# Fitting an antibody Fv to an AlpA family regulator

The surface covered by this antibody was a patch of helices and loops on an AlpA family transcriptional regulator from Betaproteobacteria. It offered nonpolar side chains for packing and exposed backbone for hydrogen bonding.

Target sequence: MSKGIFIPATLPLTGKSRWSTIQKYSPVSRETFRKLSLKGRAPRPERMGIRCTYYDNQELHRWLKDPANYQSN

Starting Fv: VH: QVQLVQSGAEVKKPGASVKVSCKASGYTFTDNAINWVRQATGQGLEWMGGMKPNSGNTGYAQKFQGRVTMTTNTAISTAYMELSSLRSEDTAVYYCVRMGYILDGGKLLYRADPWGQGTLVTVSS VL: QSVLTQPPSASGTPGQRVTISCSGSSSIIGSISVSWYQQLPGTAPKLLIYSNNKRPSGVPDRFSGSKSGTSASLAIGGLQSEDEADYYCAARDYIFNLLLVFGGGTRLTVL

Folding the sequences together gives this model.
Amino acid sequence: MSKGIFIPATLPLTGKSRWSTIQKYSPVSRETFRKLSLKGRAPRPERMGIRCTYYDNQELHRWLKDPANYQSN
Amino acid sequence: QVQLVQSGAEVKKPGASVKVSCKASGYTFTDNAINWVRQATGQGLEWMGGMKPNSGNTGYAQKFQGRVTMTTNTAISTAYMELSSLRSEDTAVYYCVRMGYILDGGKLLYRADPWGQGTLVTVSS
Amino acid sequence: QSVLTQPPSASGTPGQRVTISCSGSSSIIGSISVSWYQQLPGTAPKLLIYSNNKRPSGVPDRFSGSKSGTSASLAIGGLQSEDEADYYCAARDYIFNLLLVFGGGTRLTVL
Repeated sequence: MSKGIFIPATLPLTGKSRWSTIQKYSPVSRETFRKLSLKGRAPRPERMGIRCTYYDNQELHRWLKDPANYQSN
Repeated sequence: QVQLVQSGAEVKKPGASVKVSCKASGYTFTDNAINWVRQATGQGLEWMGGMKPNSGNTGYAQKFQGRVTMTTNTAISTAYMELSSLRSEDTAVYYCVRMGYILDGGKLLYRADPWGQGTLVTVSS
Repeated sequence: QSVLTQPPSASGTPGQRVTISCSGSSSIIGSISVSWYQQLPGTAPKLLIYSNNKRPSGVPDRFSGSKSGTSASLAIGGLQSEDEADYYCAARDYIFNLLLVFGGGTRLTVL
């Protein structure tokens, strides 16, 4: 019944997330994630308003599943 | 060079607790998760749990939920695994291992190395 | 949960090529990278292969890995007596990033 782990709630499957949520699942630092994202090797940022940066949860799941072969778009 | 050095062997009685330490060097400690894996004599490798030092995020195998606690002291780059309510079947070698990554040609590749040297915990009456 | 399955034993003679299989569900093997570990008697496991087919520095090229479908393989060419060890496959669950799933291990004997 209860699963073999309790890791905090999984990354949501839909919608968008900020780094504060992504950090719980990311194998890399925020700076490394930003560098990968700029190169198309991690999900692209999306701006919501002036200073809010979000990332699409479906793209985050694609990336986490296979970071080595991820390409944006 | 990246290195994980564990505390020495322990002998415990049933019902006691043990706390194994794992001191990391050669990399930025908060960059990578530390996993704990144990191996009873003549048996395979059994994942116990992991901890991300930068966020404090932990995950434990269900078998150990309620008996295991994984912590860190980032000031001294040291991870700890504490197992309580020890039983004879907890006799095993306990390993820490770094879940690391490398960038190779712009690809992020995961690897679990290095491993600590192991800590034998013997639980006997 | 998915289980990674390895043969409990394998054997070969010096100079032979030996393969060790690792199979699991498509949700484990088919989704992300497989790694392989060598454990010599009385020692900690050592990483041999990561990301299905990559060797860390210092691992001889006679060790190779591959993955196809729900199966992965470790191949050891030019078998040597020092290759006698236990070999484990492992896979990472991407959702939790903290979980390492191990196979049951294969004891390789060099005859």

All structures and binding effects here were computed and would need experimental confirmation. Antibody residues carry the prefix H: (heavy) or L: (light), and target residues carry none. Numbering is sequential along each chain.

Initially, CDR-H2 bonded to the backbone of K24 and S26, CDR-H3 covered P27, V28, P67 and A68, and CDR-L3 met I7, T10, L64 and K65. Each mutant was built on and compared with the baseline, the best design up to that point.

## 1. H:Y101S

The H:Y101S mutant was predicted to bind less tightly than the starting design. The tyrosine in CDR-H3 had rested against V28, and with serine no reliable pose emerged, perhaps because that nonpolar contact was lost. The baseline stood.

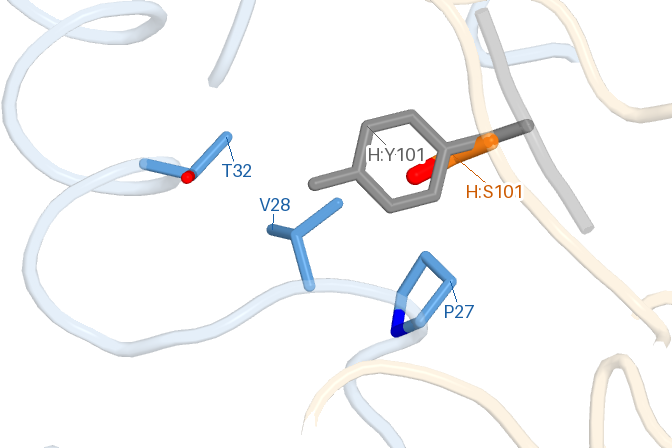
H:Y101S beside target P27, V28 and T32, with the old side chain gray, the new one orange and target residues blue. Dashes in these pictures mark polar contacts in a single prediction; a bond that most other predictions lack is treated as absent in the text.

## 2. H:Y101S/L:D93I/L:F96S

The modeled complex suggested that H:Y101S/L:D93I/L:F96S greatly tightened binding. H:S101 traded packing against V28 for a hydrogen bond to the P27 backbone. In CDR-L3, L:S96 only grazed I7 and P8, where phenylalanine had packed against I7, and neither L:D93 nor L:I93 made steady contact. Elsewhere, H:S55 gained contact with K24, H:L108 reached W63, and H:Y110 bonded to the L64 backbone.

Because H:Y101S alone had been unfavorable, one or both light-chain changes mattered, possibly by letting the loops settle differently. All three were carried into the new baseline.

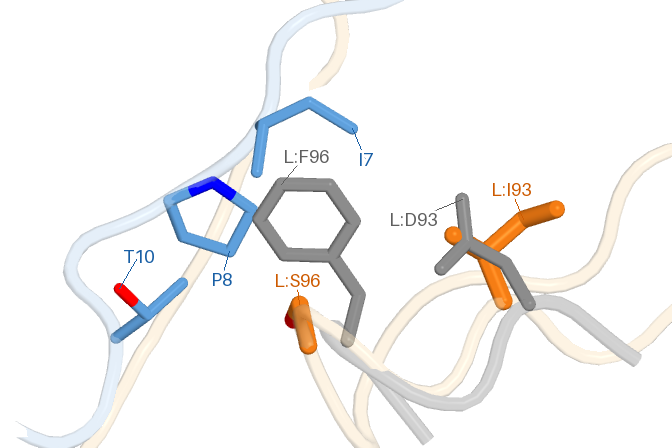
L:F96S and L:D93I with target I7, P8 and T10.

## 3. H:K52L

With H:K52L, binding was expected to be much poorer. This CDR-H2 lysine had hydrogen-bonded to the backbone of Q23 and S26, and the mutant could not be placed with confidence. Leucine has no side-chain donor for backbone carbonyls, which probably explained the loss.

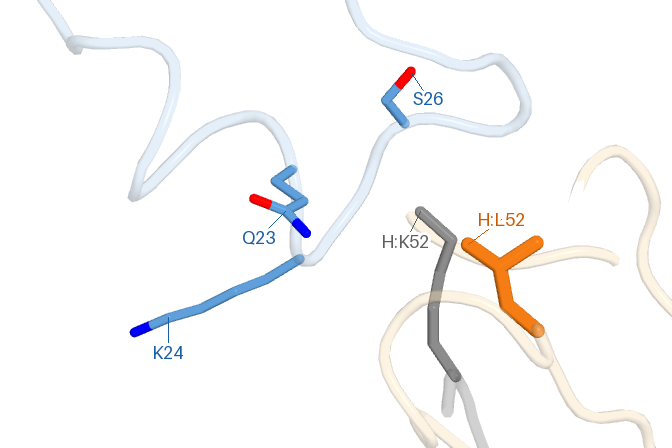
H:K52L with target Q23, K24 and S26.

## 4. H:S55I/L:S27D/L:Y94T

H:S55I/L:S27D/L:Y94T was predicted to weaken binding sharply. H:S55 had touched K24, and L:Y94 had lain against H61, L64 and K65, while L:S27 in CDR-L1 had no lasting contact. The new pose was uncertain. Threonine may have been too short to replace the ring, although the other changes could have contributed.

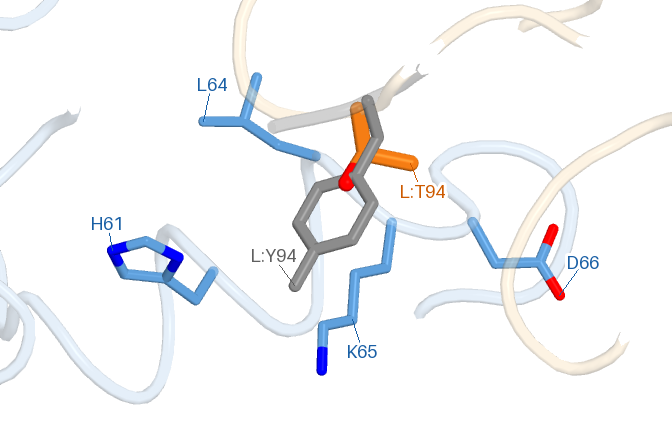
L:Y94T with target H61, L64, K65 and D66.

## 5. H:S101D/H:K107W/H:Y110M

The H:S101D/H:K107W/H:Y110M mutant was computed to bind far less tightly than the baseline. In CDR-H3, H:S101 had bonded to P27, H:K107 had met A68, and H:Y110 had covered P27 and P67 while bonding to the L64 backbone. No dependable pose remained. Methionine lacks tyrosine's ring and hydroxyl, and aspartate pairs poorly with a carbonyl, but these possible costs could not be separated.

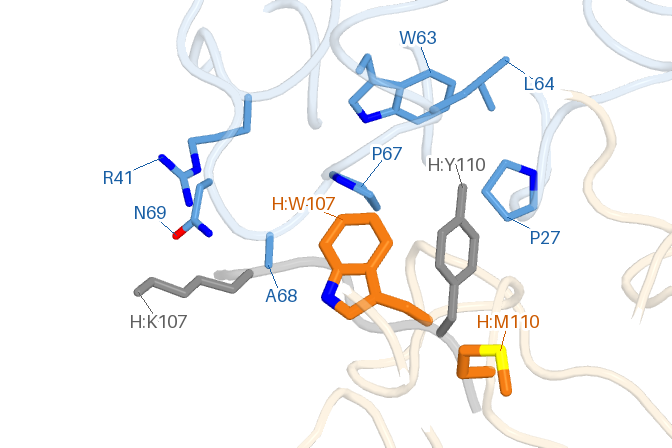
H:K107W and H:Y110M laid onto the earlier design's pose, near target P27, R41, L64, P67 and A68.

## 6. H:K107Q/L:S27Q/L:I95L

Modeling suggested that H:K107Q/L:S27Q/L:I95L greatly loosened binding. H:K107 had packed against A68 and L:I95 against T10, whereas L:S27 had no regular partner. The mutant's placement was unresolved, and these modest contacts did not explain so large an effect.

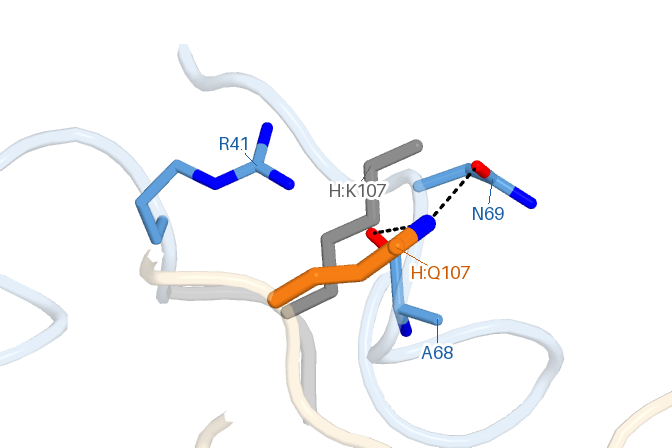
H:K107Q with target R41, A68 and N69.

## 7. H:S101T/H:L108R/H:L109F

With H:S101T/H:L108R/H:L109F, much poorer binding was expected. H:T101 touched P27 without serine's hydrogen bond. H:R108 kept the backbone bond to A68 but lost leucine's packing against V28, W63 and P67, a nonpolar cluster probably ill suited to a charge. H:F109 lay against A68, which leucine had only brushed.

The pose also shifted: L:I32 gained contact with K65, while the bonds from H:K52 to Q23 and from L:N97 to Y25 disappeared. The baseline was retained.

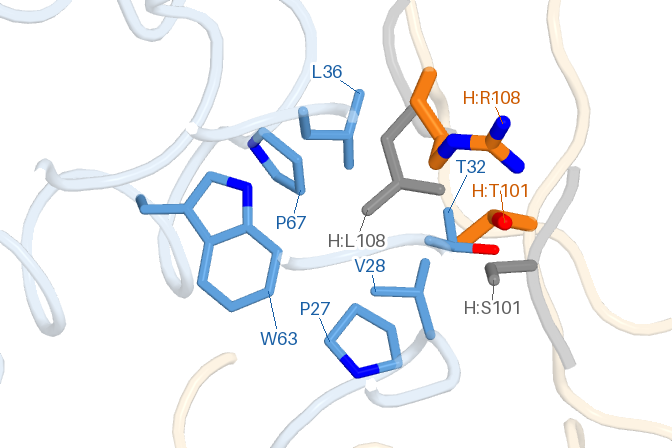
H:L108R and H:S101T with target P27, V28, W63 and P67.

## 8. H:L108H/L:Y94W/L:V101I

H:L108H/L:Y94W/L:V101I was predicted to weaken binding severely. H:L108 had covered the V28 cluster and L:Y94 the helix around L64, while L:V101 had no steady contact. No clear binding mode emerged. Histidine may have been too polar for the first site, or tryptophan too bulky for the second.

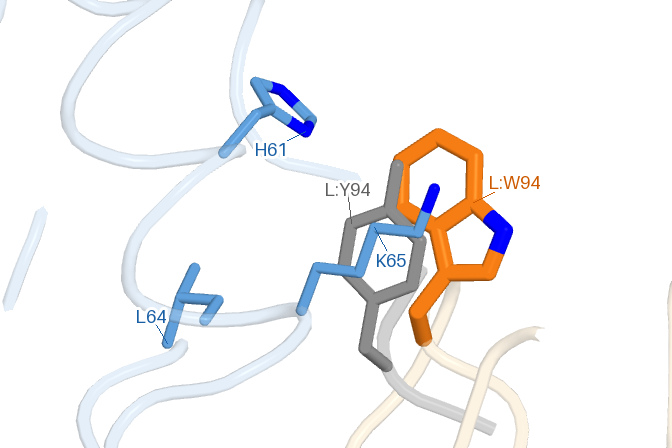
L:Y94W laid onto the earlier design's pose, with target H61, L64 and K65.

## 9. H:N57G/L:Y94F/L:I95T

The H:N57G/L:Y94F/L:I95T mutant was modeled as binding far less tightly than the baseline. H:N57 had only skimmed K24 and Y25, whereas L:Y94 had packed against H61, L64 and K65, and L:I95 against T10. The pose became unreliable even though phenylalanine preserved the ring. The missing hydroxyl, the more polar threonine or a more flexible CDR-H2 could each have been responsible.

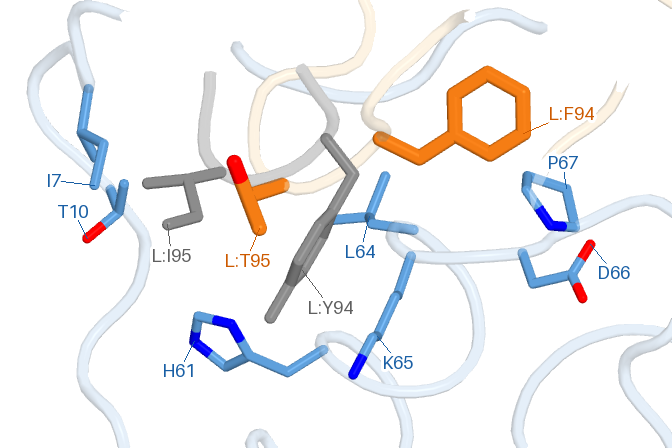
L:Y94F and L:I95T with target I7, T10, H61, L64 and K65.

## 10. L:Y94E

The model suggested that L:Y94E greatly loosened binding. Tyrosine's contacts with H61, L64 and K65 gave way to an undetermined pose. This single change implied that the helix favored tyrosine's broad surface over a negative charge, despite the nearby K65.

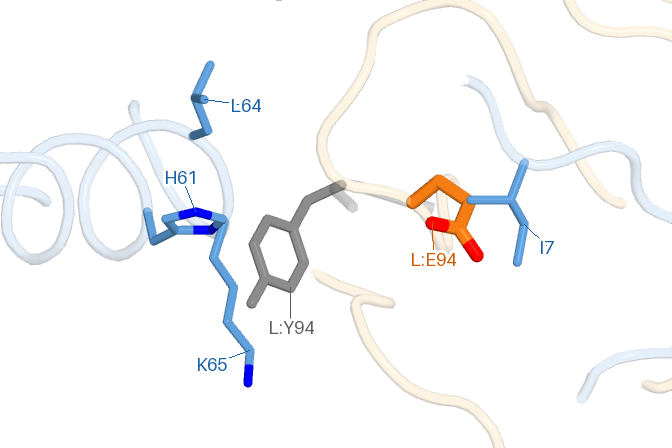
L:Y94E with target I7, H61, L64 and K65.

## 11. H:D31E/H:L108I/L:L99I

After H:D31E/H:L108I/L:L99I, binding was expected to be much poorer. H:D31 in CDR-H1 had contacted S29, H:L108 the V28 cluster, and L:L99 I5. The mutant found no convincing orientation. Since every change preserved chemical class, length or branching probably mattered at one or more sites.

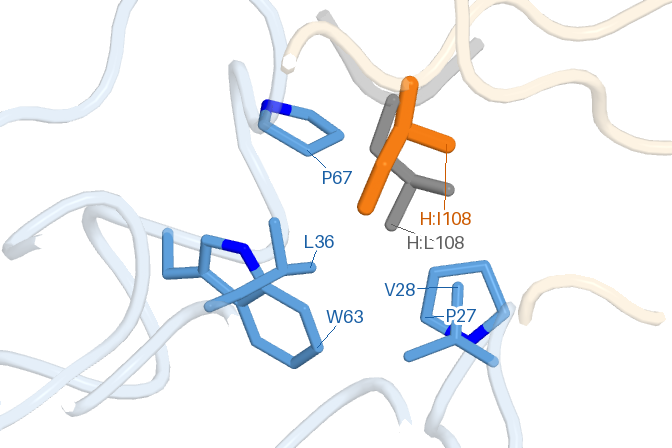
H:L108I with target V28, L36, W63 and P67.

## 12. H:D31L/L:Y94D/L:N97E

H:D31L/L:Y94D/L:N97E was predicted to weaken binding greatly. H:D31 had touched S29, L:Y94 had covered the L64 helix, and L:N97 had bonded to the Y25 backbone. New contacts could not be assigned. Replacing a ring and an amide donor with two acids plausibly hurt CDR-L3, though no change was isolated.

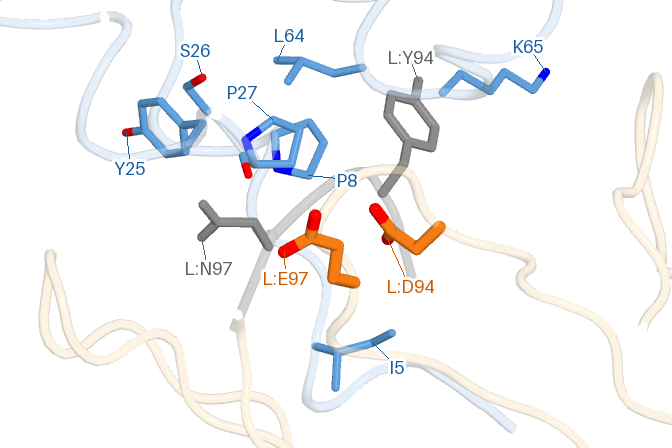
L:Y94D and L:N97E with target Y25, S26, L64 and K65.

## 13. H:N32M/H:L108F/L:S96R

The H:N32M/H:L108F/L:S96R mutant was computed to bind far less tightly than the baseline. H:N32 had lightly touched P27, L:S96 had grazed I7 and P8, and H:L108 had sat against V28, W63 and P67. All three replacements were larger, so crowding was possible, but the pose was too uncertain to show it.

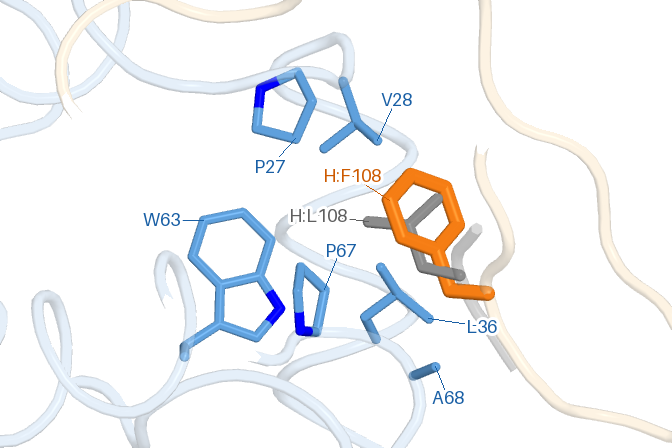
H:L108F with target V28, W63, P67 and A68.

## 14. H:S101L

Modeling indicated that H:S101L loosened binding sharply. Serine had bonded to the P27 backbone, which a leucine side chain cannot do, and no trustworthy pose remained. In this baseline, the position appeared to favor a small, precisely placed donor.

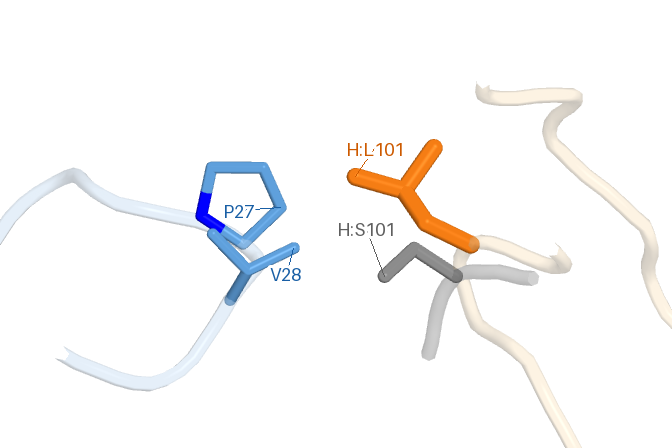
H:S101L with target P27 and V28.

## 15. H:L109F

With H:L109F, binding was expected to be much better. Leucine had scarcely reached A68, whereas phenylalanine packed against it, its flat ring presumably covering the small alanine more fully. The same change had appeared in mutant 7, where its companions evidently outweighed any benefit. H:L109F was carried into the new baseline.

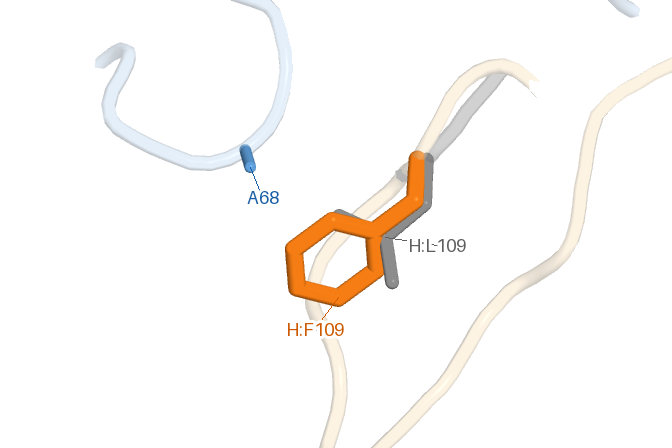
H:L109F with target A68.

## 16. H:K52S

H:K52S was predicted to weaken binding greatly. Lysine's bonds to the Q23 and S26 backbone vanished, and serine made no persistent contact. The pose shifted, separating H:D31 from S29 and breaking the bond from L:N97 to Y25. Together with H:K52L, this suggested that the site needed both reach and a donor. The baseline kept its lysine.

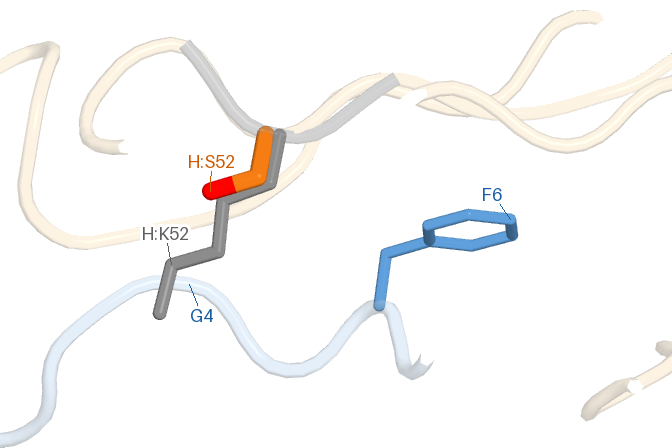
H:K52S with the old binder laid onto the new pose, near target G4 and F6.

## The final design and what the target favored

The best design was mutant 15, which carried H:Y101S/H:L109F/L:D93I/L:F96S and was predicted to bind far better than the start, with a confidently modeled interface.

Final Fv: VH: QVQLVQSGAEVKKPGASVKVSCKASGYTFTDNAINWVRQATGQGLEWMGGMKPNSGNTGYAQKFQGRVTMTTNTAISTAYMELSSLRSEDTAVYYCVRMGSILDGGKLFYRADPWGQGTLVTVSS VL: QSVLTQPPSASGTPGQRVTISCSGSSSIIGSISVSWYQQLPGTAPKLLIYSNNKRPSGVPDRFSGSKSGTSASLAIGGLQSEDEADYYCAARIYISNLLLVFGGGTRLTVL

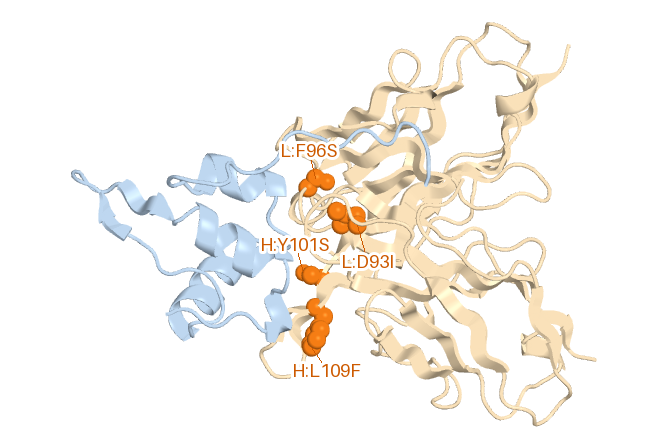
The whole final complex, with the target pale blue, the binder pale orange and side chains that differ from the start as orange spheres.

The predictions favored hydrogen bonds along the target backbone from Q23 to P27. These came from the long H:K52, the amides H:N32, H:N57 and L:N97, and the small H:S101, which was favored only alongside the light-chain changes.

They also favored closely fitted packing: H:L108 on V28, W63 and P67, and aromatic rings at H:F109 on A68, H:Y110 on P27 and P67, and L:Y94 on H61, L64 and K65. In the final model, L:Y94 also hydrogen-bonded to H61.

The clearest changes to avoid were shortening H:K52 or making it nonpolar, replacing H:S101 with leucine, and putting an acid at L:Y94. Every replacement of H:L108 was also disfavored, but always alongside other changes, so the case for keeping that leucine was less direct.